# Reading the interface between a nanobody and a HicA-like toxin

The nanobody covers a surface made of the end of a helix, neighbouring strands and several loops, where exposed backbone lies among charged and nonpolar side chains. The target is the HicA-like toxin of a HicAB toxin-antitoxin system from Chromatiaceae.

Target sequence: MMVSTNPDVRALVRWALKQYPWLCLEPGSKHWRLRSERSQDFTPIPVSPSEFKVVKQLRAQIRRLAQQGRGLIDSKRR

Starting nanobody: QVQLVESGGGLVQAGGSLRLSCAASGFSLRYHNVHWYRQAPGKEREWVAAINYGTGITHYADSVKGRFTISRDNAKNTVYLQMNSLKPEDTAVYYCNVVARDSSGRLTNYWGQGTQVTVSA

The predicted pose of the binder on its target:
Amino acid sequence: MMVSTNPDVRALVRWALKQYPWLCLEPGSKHWRLRSERSQDFTPIPVSPSEFKVVKQLRAQIRRLAQQGRGLIDSKRR
Amino acid sequence: QVQLVESGGGLVQAGGSLRLSCAASGFSLRYHNVHWYRQAPGKEREWVAAINYGTGITHYADSVKGRFTISRDNAKNTVYLQMNSLKPEDTAVYYCNVVARDSSGRLTNYWGQGTQVTVSA
């Protein structure tokens, strides 16, 4: 399954999934999404980014998702 | 409707092995991270292991690393927890867990009923 044509993006996503057991991939309308199981939040994964800074931006979004609060595991009765 | 059913628990002597199963219906485990948790009497539910959807990357709590192995059989829509070198402190009810979207699109925790594991000294 190819979430991006950019090898740096693919490597970063693979690294994130290896570091954070509560991160997962899900299909979105135009892009794959990287999502935390600890919140309702996600970030789209760039398919073919043309700019170097897009990879740095994705890293920041991954850090944000991975460090979000208590999460859904403590949600009401479910 | 999502349903998870754990099985394979039982009584075993310390040093022994058990293999737990988590069978799913109403959705495909192929597309979800699957977690194992356990809960001992009088304690909070504790995360044990996970297998990542898509990549197959596995994760383990430090207390079980090297002794437990999580795996997935997509054809059987089932996740396994192989537990080796069992210790009395592994005694607990073991639950599998998936976070998935409900009919309203909201992320929701789904739990099985649990299976009891008892490790005698």
């Amino acid at each position: 399954m190819m979430v991006s044509t950019n090898p740096d993006v693919r490597a970063l996503v693979r690294w994130a999934l290896k570091q954070y057991p509560w991160l997962c991939l899900e299909p979105g309308s135009k892009h794959w999404r990287l999502r935390s199981e600890r919140s309702q939040d996600f970030t789209p994964i760039p398919v073919s980014p043309s700019e170097f800074k897009v990879v740095k931006q994705l890293r920041a979004q991954i850090r944000r998702l991975a460090q979000q609060g208590r999460g859904l595991i403590d949600s009401k009765r479910r | 409707q999502v349903q998870l059913v754990e099985s394979g628990g039982g009584l075993v002597q310390a040093g022994g092995s058990l293999r737990l199963s988590c069978a799913a219906s109403g959705f495909s485990l192929r597309y979800h991270n699957v977690h194992w948790y356990r809960q001992a009497p009088g304690k909070e539910r504790e995360w044990v292991a996970a297998i990542n959807y898509g990549t197959g990357i596995t994760h383990y709590a430090d207390s079980v690393k090297g002794r437990f192995t999580i795996s997935r059989d997509n054809a059987k829509n089932t996740v396994y927890l192989q537990m080796n070198s069992l210790k009395p402190e592994d005694t607990a009810v073991y639950y599998c867990n998936v976070v998935a979207r409900d009919s309203s699109g909201r992320l929701t925790n789904y739990w099985g009923q649990g299976t009891q594991v008892t490790v005698s000294a």

Numbering runs sequentially along each chain and follows no antibody scheme. The structures are computed, and each effect on binding is at best a plausible estimate, not a measurement.

## CDR1 and CDR3 at the target's strands

The first candidate is N33→H in CDR1. The asparagine hydrogen-bonds to the backbone of target P21 and L23, and both rests against and hydrogen-bonds to target E37. Predicted binding is reduced, and the complex has no reliable pose. A histidine ring probably cannot satisfy the same partners as the compact amide.

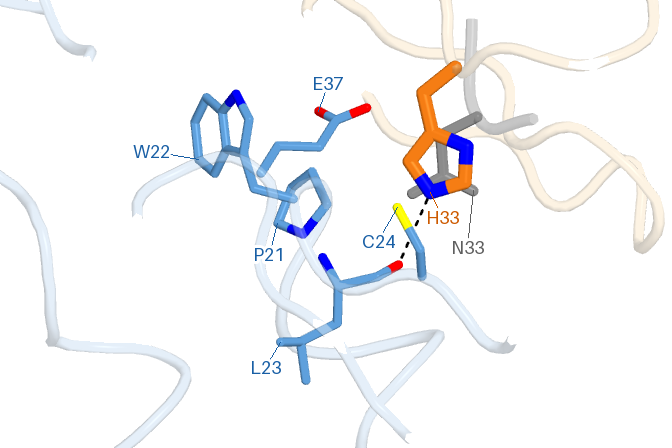
N33→H near target P21, L23 and E37, with the old side chain gray, the new one orange and target residues blue. Only one of the repeated predictions is pictured each time, with dashes for its possible hydrogen bonds; the text goes by what most predictions agree on, which may be fewer bonds.

In CDR3, R101→N replaces an arginine that forms a salt bridge with target E26 while lying near the like charges of target R33 and R35. The swap greatly reduces predicted binding and leaves the pose uncertain. The salt bridge seems to be worth more than the nearby repulsion costs.

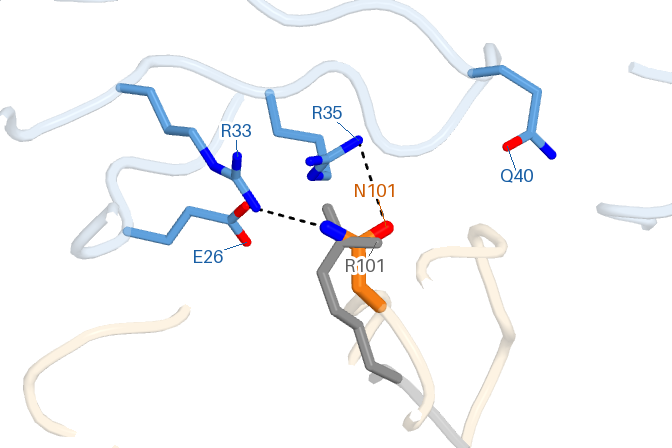
R101→N with target E26, R33 and R35.

## The end of CDR3 and the base of CDR2

T108→R changes a CDR3 threonine with no consistent target contact. Predicted binding is greatly improved. The arginine only grazes target I73 and D74, but binder Y31 now lies against target P27 and W32. Meanwhile, binder N52 loses its bond to the target L23 backbone, and binder Y53 leaves target L25. The arginine's own contacts hardly explain the gain, which may come from a shift in how the loops sit. The swap is carried forward.

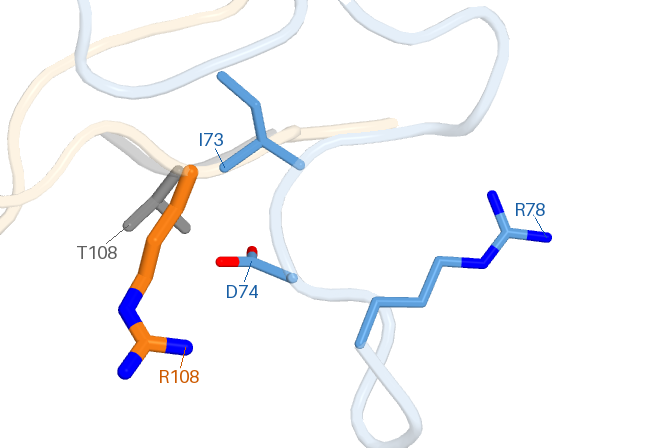
T108→R beside target I73, D74 and R78.

Next door, N109→Y removes a hydrogen bond to the backbone of target I73. Compared with the best design so far, predicted binding is sharply reduced, and no dependable pose emerges. Tyrosine is likely too long to bond where the amide does.

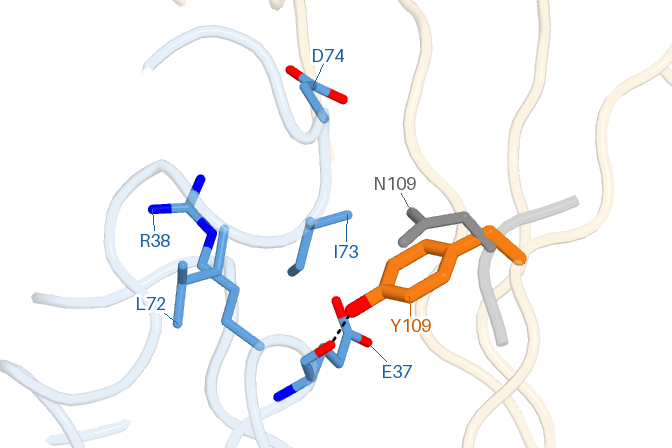
N109→Y with target L72, I73 and D74.

A50→I enlarges a CDR2 residue that just brushes target P21. The result is a large reduction in predicted binding, with no trustworthy placement of the nanobody. There may be too little room for a branched side chain.

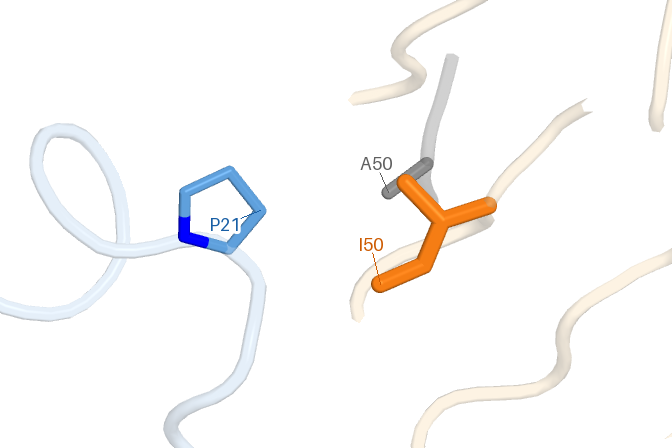
A50→I next to target P21.

## CDR3 and CDR2 along the strands and loops

R101→D reverses the charge of the arginine that pairs with target E26 near target R33 and R35. Predicted binding is strongly reduced, and the pose is unresolved. An acid might seem to suit those target arginines, but like asparagine it gives up the E26 salt bridge, and it may also repel E26.

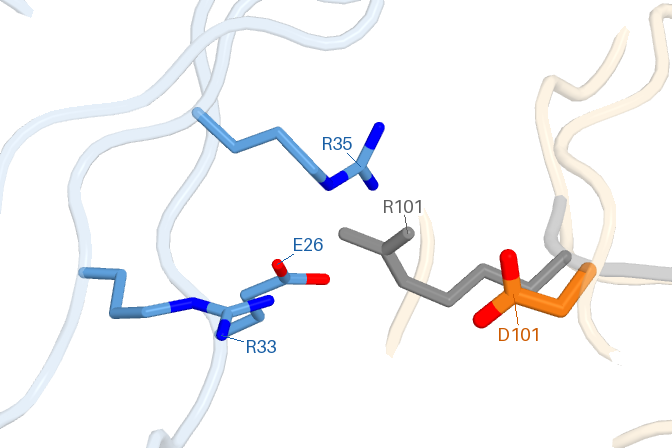
R101→D laid onto the earlier design's pose, with target E26, R33 and R35.

L107→I alters a CDR3 leucine that lies against target R35, Q40 and I73 and hydrogen-bonds to Q40 through its own backbone. This greatly reduces predicted binding. The isoleucine contacts target R38 and S39 instead, and the Q40 bond disappears. Binder R101 also trades its E26 salt bridge for a bond to the target S39 backbone. Branching next to the backbone may push CDR3 out of register.

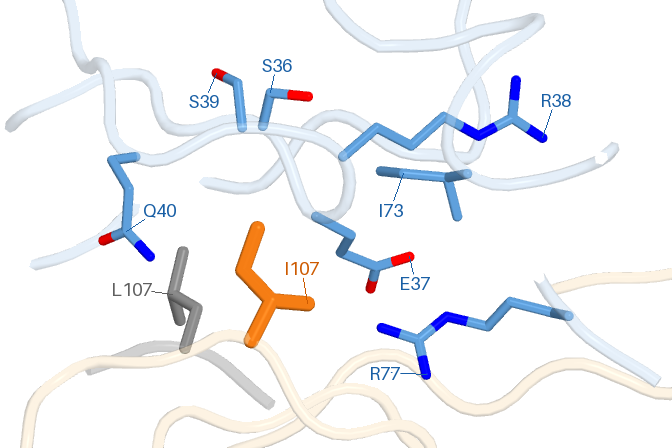
L107→I among target R38, S39, Q40 and I73.

Y53→H changes a CDR2 tyrosine that has no stable contact in the best design so far. Predicted binding ends up much reduced. Yet the histidine touches target L25 and bonds to its backbone, and binder N52 regains its bond to target L23. Binder H59 does lose a bond to the target K18 backbone, but the contacts do not clearly account for so large a drop.

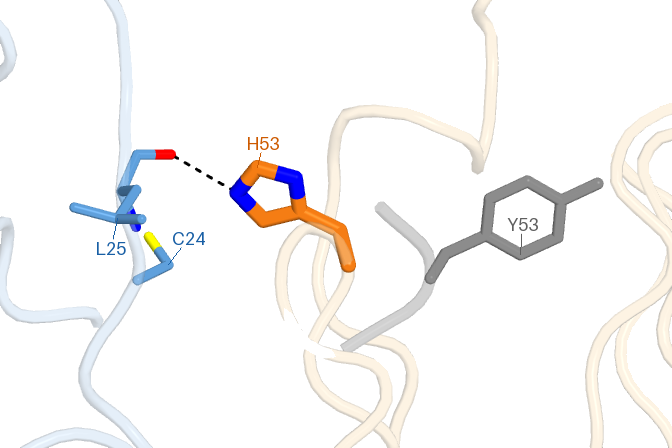
Y53→H beside target C24 and L25.

## CDR1 and its neighbouring loops

The next candidate combines Y31→F and N33→D. Y31 rests on target P27 and W32, while N33 bonds to target P21, L23 and E37. Together they greatly reduce predicted binding, with no credible pose. Aspartate lacks the amide's hydrogen-bond donor and would face the acidic E37, a plausible cause, although neither swap is tested alone.

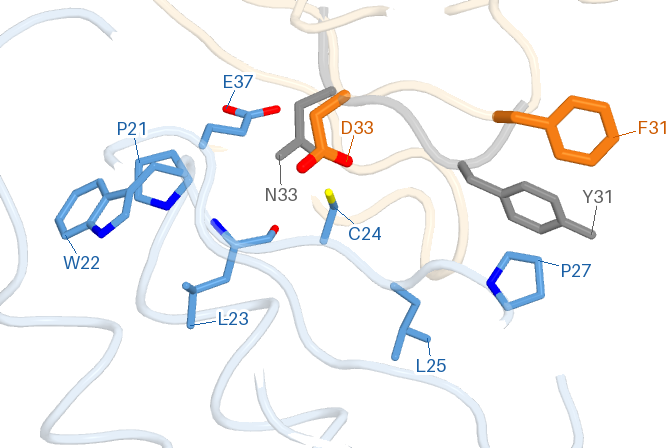
N33→D and Y31→F laid onto the earlier design's pose, with target P21, L23, P27 and E37.

I57→K comes paired with L107→I. CDR2's I57 lies on target helix residues L17 and K18, and L107 contacts target R35, Q40 and I73. Predicted binding is heavily reduced and the pose is indeterminate. Lysine could be repelled by K18, but L107→I causes a large loss by itself, so the lysine's share is unknown.

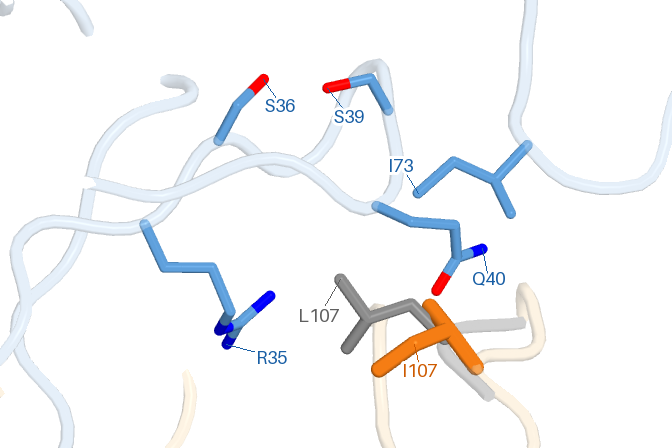
L107→I laid onto the earlier design's pose, with target R35, Q40 and I73.

H32→N and T55→V also come together. Binder H32 makes only glancing contact with target R35, and binder T55 sits against target M1. The pair improves predicted binding. N32 hydrogen-bonds to R35, while V55 lightly touches target M1, R14, L17 and L25. The binder Y31 backbone gains a bond to R35 too, and binder N33 settles against target C24. Better bonding around R35 and a nonpolar group near the leucines could both help, but their effects cannot be separated. Both swaps are carried forward.

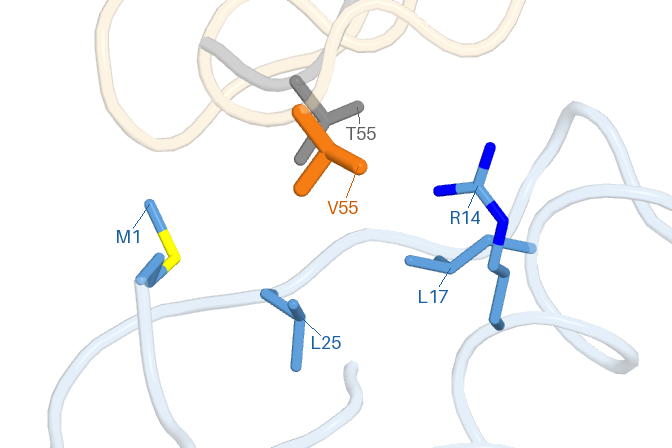
T55→V among target M1, R14, L17 and L25.

## Around the target's Q40

L107→S shrinks the leucine that now contacts target R35 and Q40, with its backbone bonded to Q40. Predicted binding is essentially unchanged, and leucine stays. Serine keeps the backbone bond, although the side-chain packing goes, as does binder N33's contact with target C24. Set beside isoleucine, this suggests that the backbone's position matters more here than nonpolar bulk.

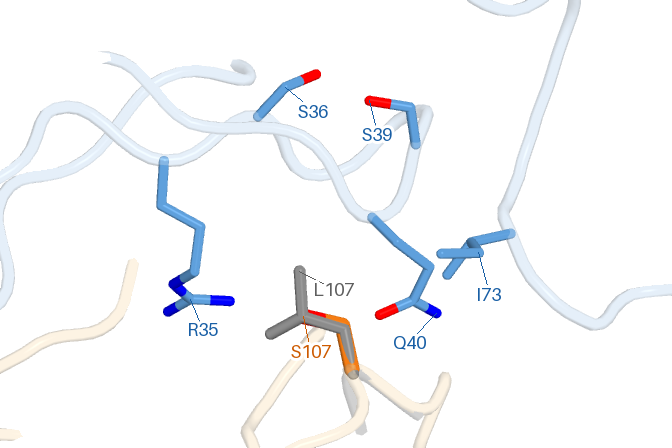
L107→S with target R35, S39 and Q40.

N33→D appears with R106→K. N33 bonds to target P21, L23 and E37 and touches C24, while binder R106 leans on target Q40. Predicted binding is greatly reduced, with no settled pose. Aspartate is the common factor with the Y31→F pair, which casts suspicion on it without clearing the lysine.

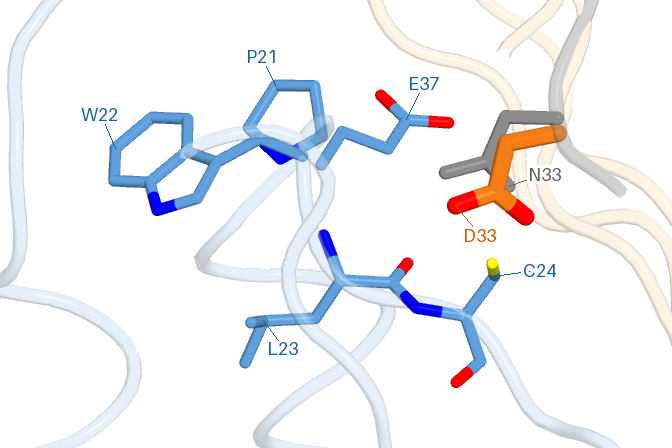
N33→D laid onto the earlier design's pose, with target P21, L23, C24 and E37.

## CDR2 near the target's L17 and L25

G54→F adds a ring where glycine makes no lasting contact. It leaves predicted binding about the same and is not kept. The phenylalanine nestles against target M1, L25 and W32, so there is room, but the packing may be offset by the loss of glycine's backbone freedom.

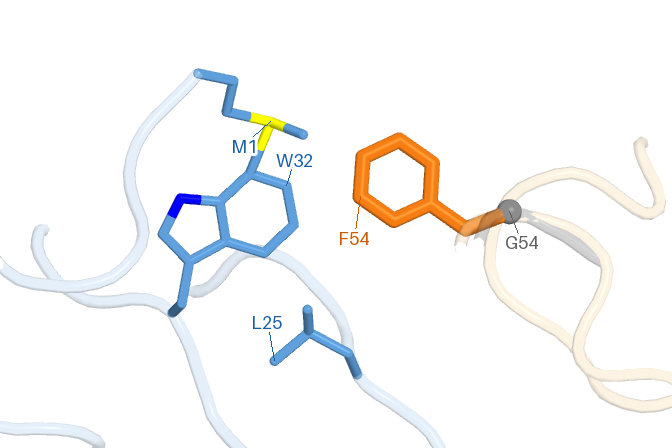
G54→F with target M1, L25 and W32.

A50→T and N52→L form the next candidate. A50 now has no regular target contact, and N52 skims target L17, L23, C24 and L25. A large reduction in predicted binding follows. T50 stays clear of the target, L52 and binder V55 rest on target L17, and binder Y53 reaches target W32. However, binder N33 loses its hold on target E37, and binder Y31 leaves target E26. The new packing seems to come at CDR1's expense, though either swap could be responsible.

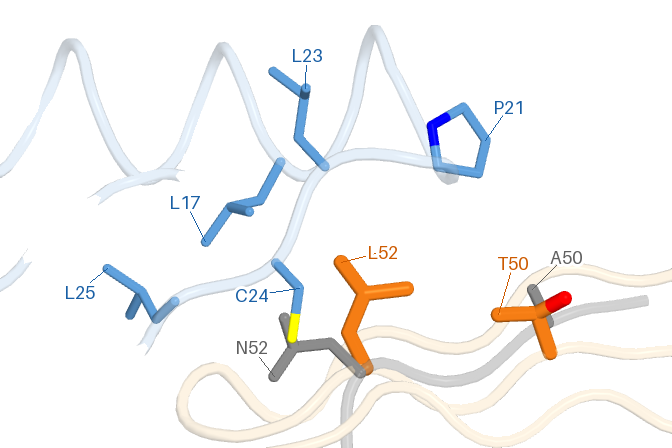
N52→L and A50→T near target L17, P21 and L25.

## CDR3 near the target's E37 and I73

V99→L lengthens a residue that sits against target E37 and bonds through its backbone to target R35. Predicted binding is reduced. Leucine keeps both interactions and reaches target L72, but binder R106 and L107 lose their contact and backbone bond, respectively, with target Q40. Binder N33 also leaves target C24. The extra length probably displaces CDR3.

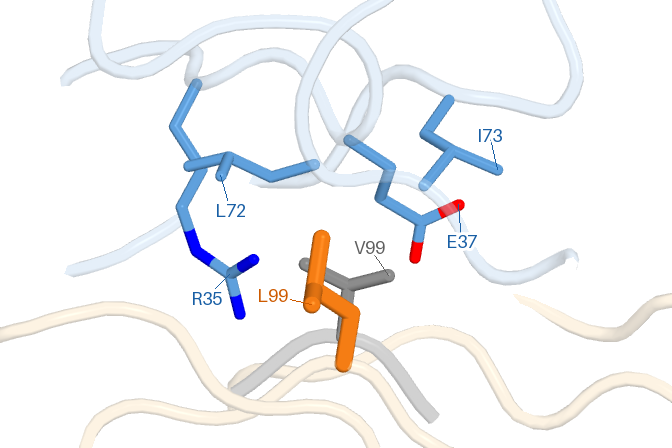
V99→L among target R35, E37, L72 and I73.

R108→I replaces an arginine that by now has no persistent target contact. Predicted binding is roughly unchanged, and arginine stays. Isoleucine makes no regular contact either, so a positive charge seems unnecessary here in this design, and the earlier gain over threonine remains unexplained.

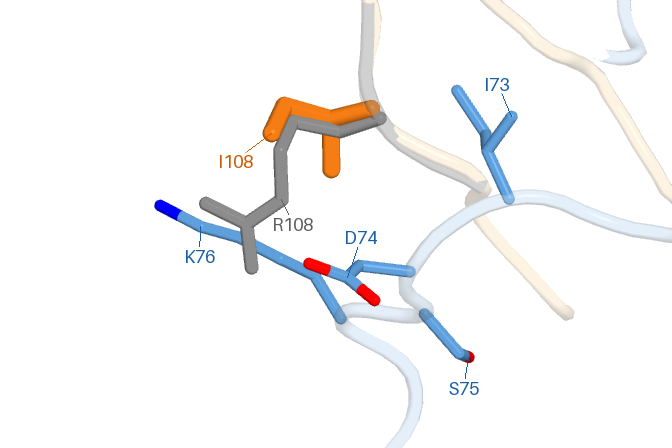
R108→I near target I73, D74 and K76.

## The whole interface

The best design overall carries T108→R, H32→N and T55→V. Its predicted binding is greatly improved over the start, and its interface is modelled with confidence.

Final nanobody: QVQLVESGGGLVQAGGSLRLSCAASGFSLRYNNVHWYRQAPGKEREWVAAINYGVGITHYADSVKGRFTISRDNAKNTVYLQMNSLKPEDTAVYYCNVVARDSSGRLRNYWGQGTQVTVSA

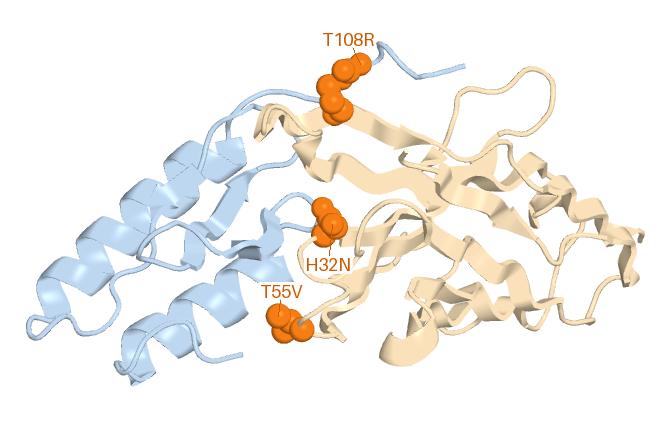
The final complex, with the target pale blue, the binder pale orange and the changed side chains as orange spheres.

For this target, the predictions favor a closely fitted polar core. Binder position 33 wants a small neutral amide that bonds to the target's P21 and L23 backbone and, alongside binder H35, to target E37. Position 101 wants arginine's long positive reach to target E26, and position 109 an amide for the target I73 backbone. Target R35 takes bonds from binder N32 and the backbones of Y31 and V99, with valine preferred over leucine at 99. Position 107 accepts leucine or serine, both of which keep the backbone bond to target Q40.

Around that core, binder Y31 covers target P27 and W32, and binder I57 and H59 cover the helix end, though their individual worth is untested. Position 108 does well with arginine or isoleucine, and 54 tolerates a ring without benefit.

The predictions argue against branched bulk at 50, isoleucine at 107, histidine at 33 or 53, tyrosine at 109 and probably an acid at 33. Above all, they disfavor extra packing that costs the existing bonds to target E26, E37 or Q40.